Side-chain requirements of a nanobody designed against a bacterial ribonucleoside-diphosphate reductase

A protein surface that mixes charged and nonpolar groups poses a double problem: a binder must cover the nonpolar atoms, yet compensate each polar group from which it strips water. The site examined here was of this kind, a largely helical surface on which methionine, isoleucine and leucine lay among lysines and acidic residues. It belonged to a bacterial ribonucleoside-diphosphate reductase, of which the sequence used may represent a single domain.

Target sequence: MDIYRENILDHYKHPRNFGHLEKPDVVMEEGNVTCGDKIIMEINVKNNKIENVAFNGEGCAISQASASMLTEMVKGMNINKIMKLSVIDITTILGTSLTPSRIKCATLPLEVLQKAGIKYIK

Starting nanobody sequence: QVQLVESGGGLVQAGGSLRLSCAASGFTDDPATMGWYRQAPGKQRELVAAILSNGGAYYGDSVKGRFTISRGNAKNTVYLQMNSLSVEDTAVYYCARDDPEGGGGPQPEGMDYWGQGTQVTVSS

In silico complex, binder last:
């Protein structure tokens, strides 16, 4: 078993940033009708940077691990940089390439986070 | 004037180790995302390892478990420890750093400042 599969399982079993923020600046939710995944992101922004982030919801191991890894990656990141993240950044943090059928599940957390960023900027 | 200077490249036999160093100067801000990227002849520049400003480290698939990125005591210095080198690791290795207003993530598209590169050659 290679290192990337162990890391995905670790983030699925022990999600980082799972839960709620006390007073979120933005809450955003999206679902994936194909697999029934639902991801909710909550963010606090200070000085245009993600000061804190939490996620919750339900989903497969890929979507949950992606949310756990993504929220760890974006702490302290400028909100404008979040808008520039793409699928290749998601496959990088997961440590593996994905079949086309799994890409939607893997990118759902990024979509939710980017929508949260857009809502904050308004 | 900003500058990124790589050192530590050279010729090494397969199975050996090298340690690359990168010093960034002319920057006055807090620790930025810094990373190592490589380009072999005829190929595109690819992520080797990056350490984000929050301390998270990310690696390219082909180097996981063999290479380690770290920050030095000086916040604008990064190191790449390269173990179990193979011929496929032969490339020019570049140090890079982002800008606070620049790209996101560890991929090369997220980096704003680049060093001149250092050659690593692995012989069989």
């Amino acid at each position: 078993m290679d290192i990337y599969r162990e890391n995905i399982l670790d983030h699925y079993k022990h999600p980082r940033n799972f839960g709620h923020l006390e007073k979120p600046d933005v809450v955003m939710e999206e679902g994936n009708v194909t697999c029934g995944d639902k991801i909710i992101m909550e963010i606090n922004v200070k000085n245009n940077k993600i000061e804190n982030v939490a996620f919750n919801g339900e989903g497969c191991a890929i979507s949950q691990a992606s949310a756990s890894m993504l929220t760890e990656m974006v702490k302290g990141m400028n909100i404008n940089k979040i808008m520039k993240l793409s699928v290749i950044d998601i496959t990088t943090i997961l440590g593996t390439s994905l079949t086309p059928s799994r890409i939607k599940c893997a990118t759902l957390p990024l979509e939710v986070l980017q929508k949260a960023g857009i809502k904050y900027i308004k | 004037q900003v500058q990124l200077v790589e050192s530590g490249g050279g010729l090494v036999q397969a199975g050996g180790s090298l340690r690359l160093s990168c010093a960034a100067s002319g920057f006055t801000d807090d620790p930025a995302t810094m990373g190592w990227y490589r380009q072999a002849p005829g190929k595109q520049r690819e992520l080797v390892a990056a350490i984000l400003s929050n301390g998270g480290a990310y690696y390219g698939d082909s180097v996981k478990g063999r290479f380690t990125i770290s920050r030095g005591n000086a916040k604008n210095t990064v190191y790449l420890q390269m173990n179990s080198l193979s011929v496929e690791d032969t490339a020019v290795y570049y140090c890079a750093r982002d800008d606070p207003e620049g790209g996101g993530g560890p991929q090369p598209e997220g980096m704003d400042y680049w060093g001149q590169g250092t050659q690593v050659t692995v012989s069989s």

All structures and binding effects were computed predictions, and experiments might show otherwise. Residues were numbered sequentially along each chain, rather than by an antibody convention. Each candidate carried one change and was compared with the best design so far.

The starting nanobody engaged the target through two of its three complementarity-determining regions (CDRs), the loops that usually contact antigen. In CDR2, L52 rested against target M73, Y58 covered target M73 and I93, and N54 formed hydrogen bonds to the target backbone. In CDR3, the D98 side chain and the D99 backbone engaged target K81, while Q107 met target I88 and T92.

The first candidate carried G104→K, in a glycine-rich stretch of CDR3 where the original residue only grazed target K81, K84 and L85. The change was predicted to impair binding severely. No reliable bound arrangement emerged, so the lysine's contacts were uncertain. Repulsion from the target lysines was one possible cause, and the loss of glycine's small size and flexibility was another.

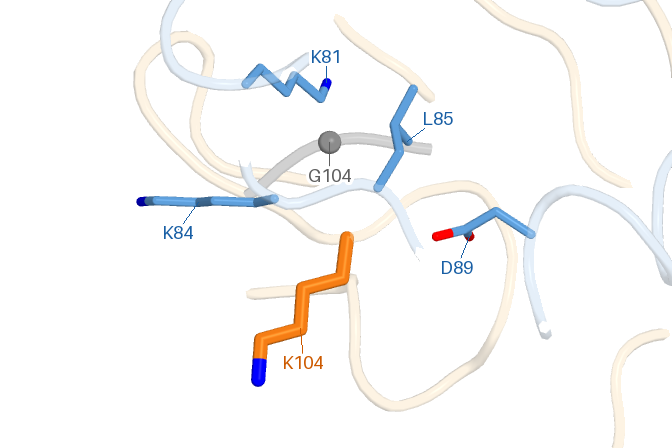
Binder change G104→K, with the old residue in gray, the new side chain in orange and target K81, K84, L85 and D89 in blue. Only one of the repeated predictions is pictured each time, with dashes for its possible hydrogen bonds; some don't hold up in repeat predictions, and the text doesn't count them.

G104→Q replaced the same lightly contacting glycine with a neutral amide. This candidate was expected to be a much weaker binder than the starting design, and its position on the target was poorly defined. Since glutamine carries no charge, repulsion alone could not account for both results.

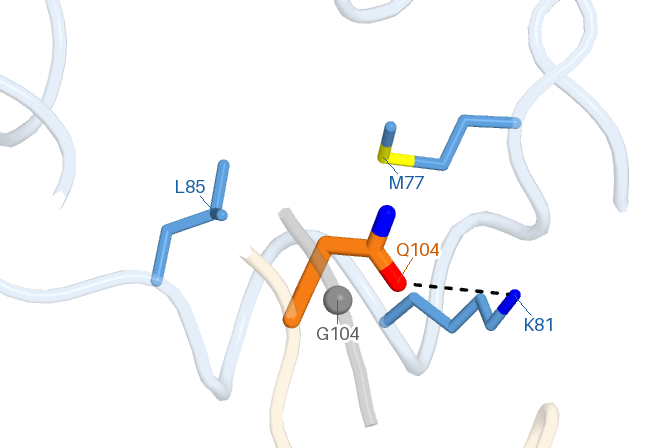
Binder change G104→Q beside target M77, K81 and L85.

With G104→D, the glycine near target K81 and K84 gave way to a negative charge. The prediction was again a large impairment of binding, with no dependable model of the complex. Positive, neutral and negative side chains had thus fared alike, suggesting that the position either lacked room or needed a backbone conformation that glycine adopts most easily.

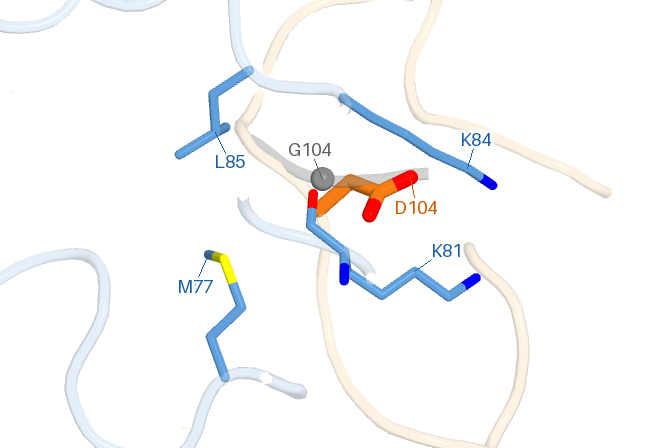
Binder change G104→D with target M77, K81, K84 and L85.

Further along CDR3, Q107→L altered a residue that lay against target I88 and hydrogen-bonded to target T92. Leucine was predicted to be harmful, and the nanobody could not be placed with certainty. Although a nonpolar side chain might suit I88, it could not replace the amide's hydrogen bond, which may explain the loss.

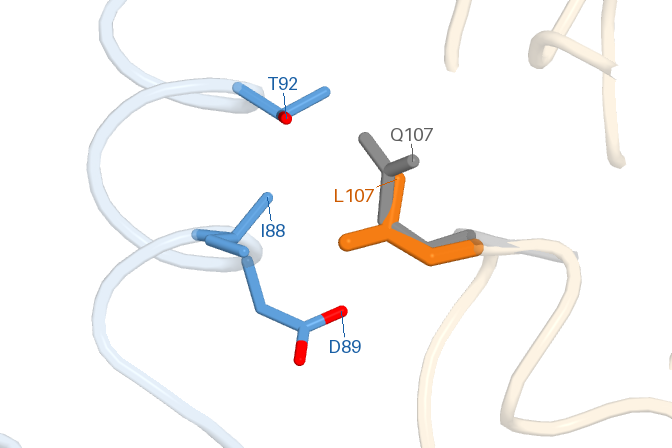
Binder change Q107→L near target I88, D89 and T92.

Q107→K exchanged that glutamine, with its contacts to target I88 and T92, for a long, positively charged residue. A much weaker binder was expected. The complex was too uncertain to establish any salt bridge with nearby target D89. Lysine's side chain can donate hydrogen bonds but cannot accept them, and it is costly to bury, so it may have been a poor substitute for a neutral amide.

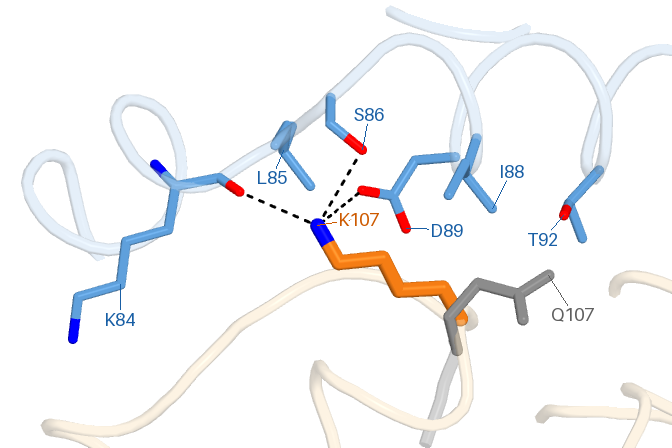
Binder change Q107→K with target K84, L85, S86, I88, D89 and T92.

The next candidate, G105→E, changed a CDR3 glycine in marginal contact with target M77, L85 and D89. It was predicted to impair binding greatly and yielded no trustworthy binding geometry. Glutamate may have been repelled by D89, or any sizeable side chain may have distorted the loop; one substitution could not separate these explanations.

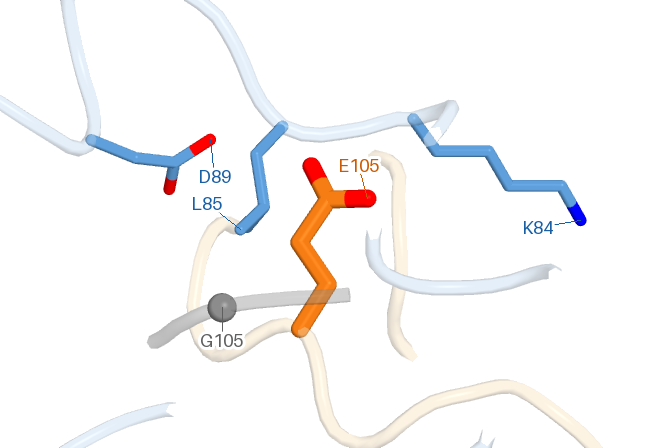
Binder change G105→E, with the variant superimposed on the earlier design's pose beside target K84, L85 and D89.

In CDR2, N54→D modified the residue that hydrogen-bonded to the backbone of target E72, M73 and K75. Despite the near identity in shape, the change was predicted to be very harmful, leaving the binding mode unresolved. Asparagine can donate hydrogen bonds to backbone carbonyl oxygens, whereas charged aspartate cannot, so the likely cause was the loss of a donor.

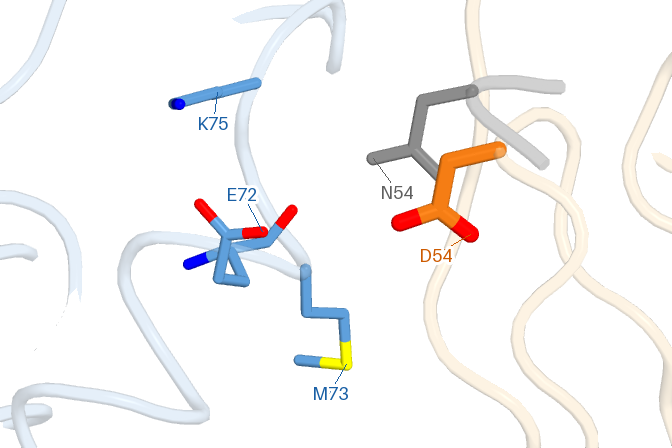
Binder change N54→D alongside target E72, M73 and K75.

G102→I introduced a branched hydrocarbon into CDR3, where glycine had just brushed target K81 and K84. The candidate was expected to be a weaker binder, and its contacts could not be assigned reliably. A bulky nonpolar group was plausibly ill suited to these charged surroundings.

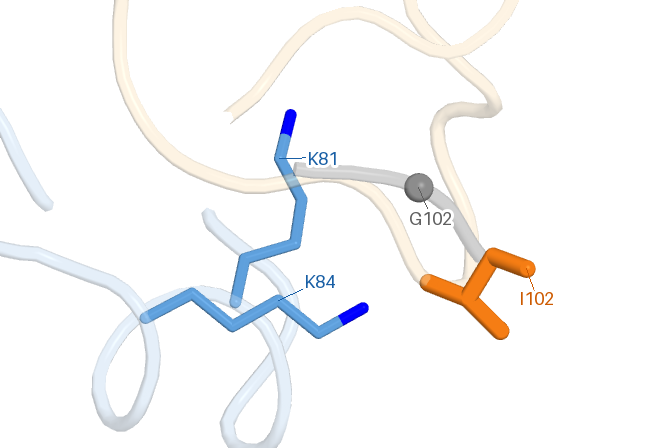
Binder change G102→I near target K81 and K84.

P106→S replaced a CDR3 proline that made only slight contact with target M73, D89 and T92. Serine was predicted to impair binding markedly, and no well-defined complex resulted. It may have removed proline's restraint on the loop while offering too little nonpolar surface in return.

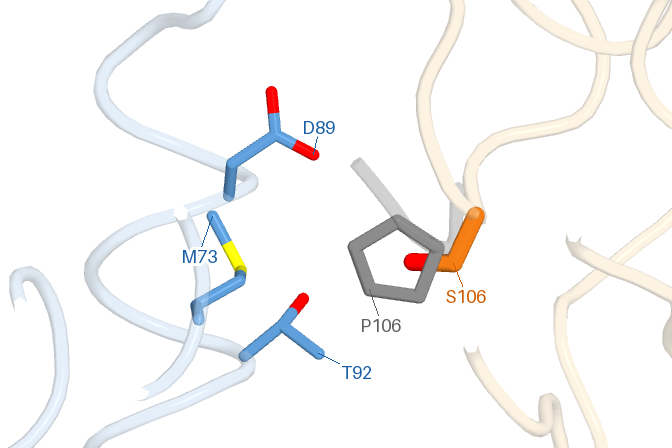
Binder change P106→S, with the variant overlaid on the earlier design's pose near target M73, D89 and T92.

Q107→W put a large aromatic ring in place of the glutamine that met target I88 and T92. The predicted effect was strongly harmful, with no credible placement of the nanobody. The ring may have been too large, but the results for leucine and lysine pointed more broadly to a need for glutamine's combination of slender shape and neutral polarity. The starting sequence remained the best design so far.

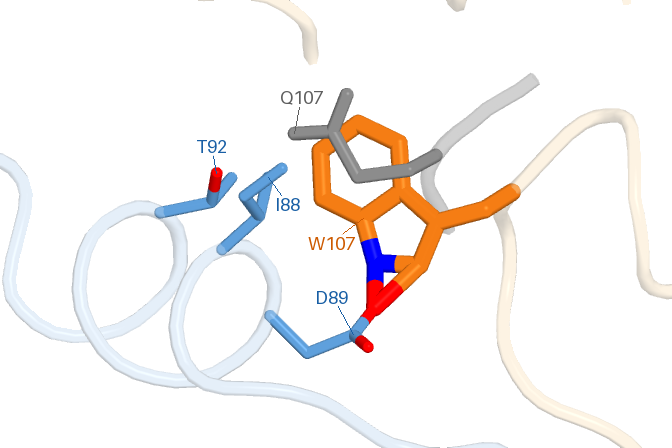
Binder change Q107→W beside target I88, D89 and T92.

In P106→L, the proline at the fringe of target M73, D89 and T92 became a longer nonpolar residue. This change was predicted to improve binding and was carried forward. The leucine settled against M73 and T92, and a backbone hydrogen bond linked it to D89. Elsewhere, binder K64 gained a hydrogen bond to the backbone of target G95 and binder P100 gained a backbone hydrogen bond to target N78, while binder N54 lost its bond to target K75. Both serine and leucine restore the backbone NH that proline lacks, so their opposite outcomes suggested that leucine's nonpolar reach made the difference.

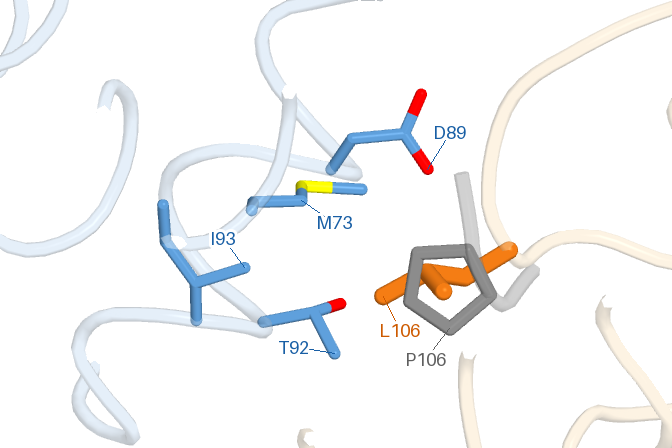
Binder change P106→L with target M73, D89, T92 and I93.

On this new background, L52→W enlarged the CDR2 residue that rested against target M73. The result was expected to be a far weaker binder, and its bound orientation was indeterminate. With binder Y58 and L106 also gathered around M73, there was probably too little space for tryptophan.

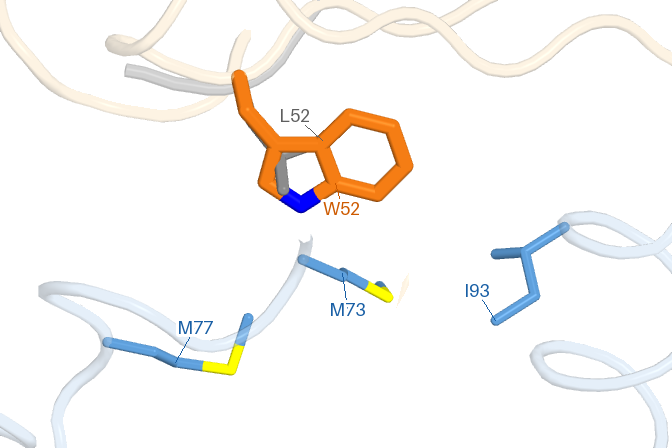
Binder change L52→W, with the variant superimposed on the earlier design's pose beside target M73, M77 and I93.

D98→Y substituted an aromatic residue for the CDR3 aspartate that formed a salt bridge with target K81. Binding was predicted to be severely impaired, and the model offered no firm picture of the interface. Tyrosine both removed the complementary charge and added bulk, and either could have contributed.

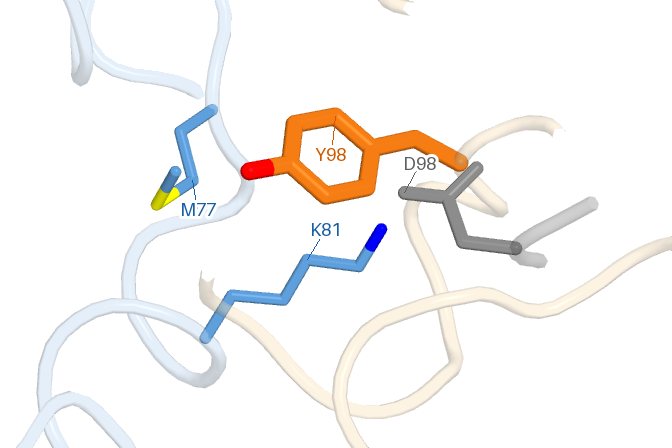
Binder change D98→Y near target M77 and K81.

P31→D fell in CDR1, at a proline with no consistent target contact. The candidate was expected to be a stronger binder and became the best design so far, now carrying both D31 and L106. The aspartate formed a salt bridge with target K49, on a strand. In addition, binder N54 regained its bond to the backbone of target K75 but lost that to E72, binder G102 gained a backbone hydrogen bond to target K84, and binder L106 came to lie against target D89. The backbone bond between binder D99 and target K81 disappeared. The new charge pair was the simplest explanation, although these accompanying shifts may also have mattered.

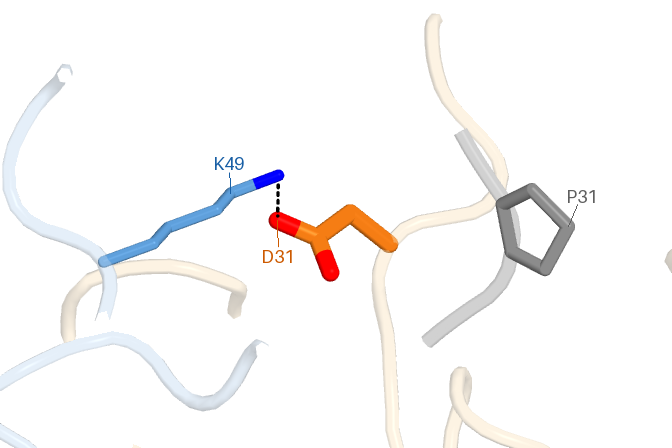
Binder change P31→D beside target K49, with the old binder overlaid on the new pose.

E101→G removed a CDR3 side chain that only skimmed target N78 and N80. It was predicted to be harmless, leaving binding about the same, and was not retained. Glycine kept the same faint contacts, although binder L106 no longer pressed against target D89. The glutamate therefore appeared to contribute little on balance.

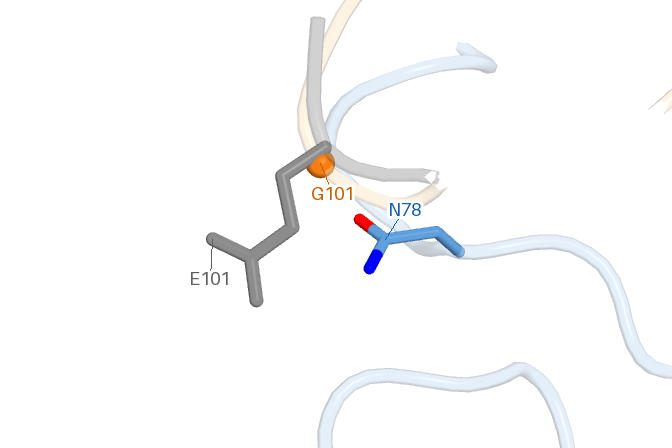
Binder change E101→G near target N78.

G102→T placed a small polar side chain on the glycine that now made a backbone hydrogen bond to target K84. Threonine was predicted to be helpful, and it joined D31 and L106 in the best design so far. The same bond persisted and no others appeared, so the contacts did not explain the gain. Threonine may have steadied the loop while suiting polar surroundings better than isoleucine had. However, isoleucine had been tried before the changes at positions 31 and 106, so the comparison was indirect.

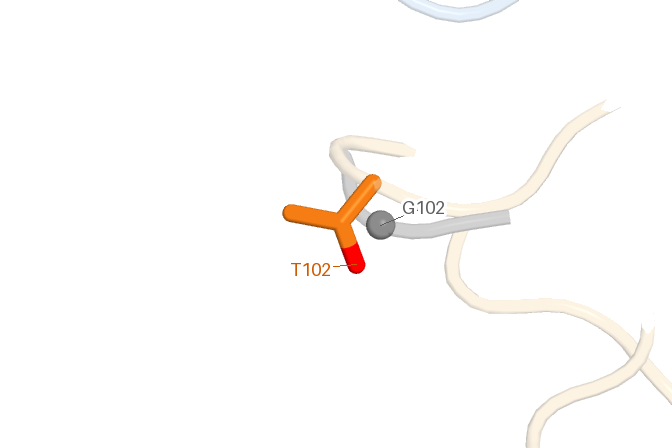
Binder change G102→T, with no target residue close enough to be drawn.

D99→R reversed the charge of a CDR3 residue that by then had only glancing contact with target K81. The change was predicted to impair binding and was not kept. Arginine made similarly slight contact with K81, so no lost interaction accounted for the result. Longer-range repulsion from the lysine-rich surface was a reasonable inference.

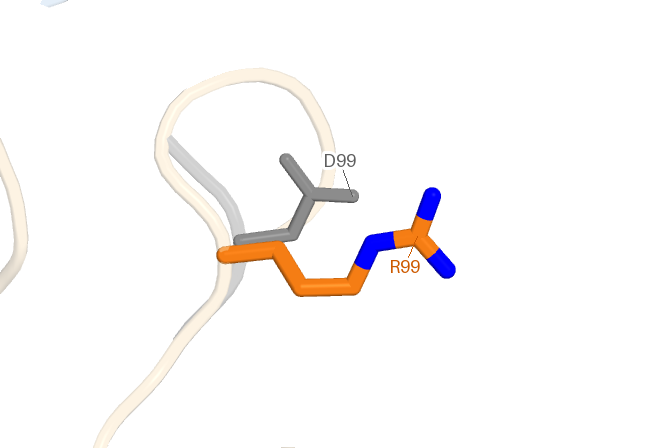
Binder change D99→R, with no target residue near enough to appear.

The best design overall combined P31→D, G102→T and P106→L. It was expected to be a much stronger binder than the starting nanobody, and its interface was modelled with confidence.

Final nanobody sequence: QVQLVESGGGLVQAGGSLRLSCAASGFTDDDATMGWYRQAPGKQRELVAAILSNGGAYYGDSVKGRFTISRGNAKNTVYLQMNSLSVEDTAVYYCARDDPETGGGLQPEGMDYWGQGTQVTVSS

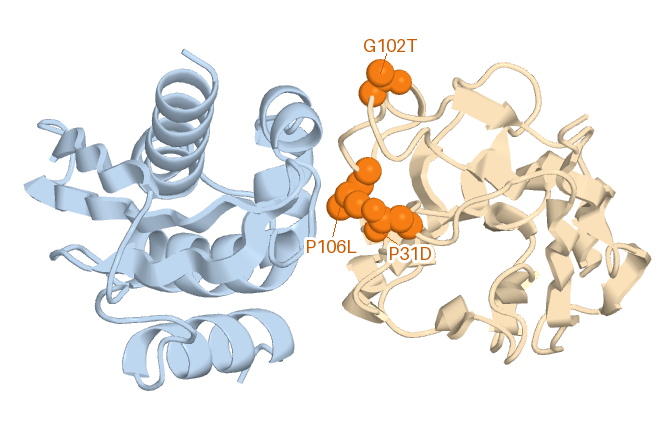
The whole final complex, with the target in pale blue, the binder in pale orange and the side chains that differ from the start as orange spheres.

Taken together, the predictions favored a closely fitted nonpolar center around target M73. Binder L52, Y58 and L106 all met this methionine, and extended respectively to target M77, to I93, and to D89 and T92. Leucine suited position 106 better than proline or serine, and position 52 far better than tryptophan. Y58 was never varied, so its role rested on contacts alone.

Around that center, the predictions favored aspartates at binder positions 31 and 98, paired with target K49 and K81, and neutral amides at positions 54 and 107. In the final model, N54 bonded to the backbone of target M73 and K75, while Q107 lay against target I88 and bonded to D89 in place of its original partner, T92. Within CDR3, threonine was preferred at 102 and glycine at 104 and 105, whereas the side chain at 101 appeared dispensable. The changes to avoid were adding side chains at those two glycines, replacing either amide, crowding the center, and giving up the acidic residues near target K81. Negative charge was not favored everywhere, however: it appeared to help where it could approach a lysine without displacing a needed glycine or hydrogen-bond donor.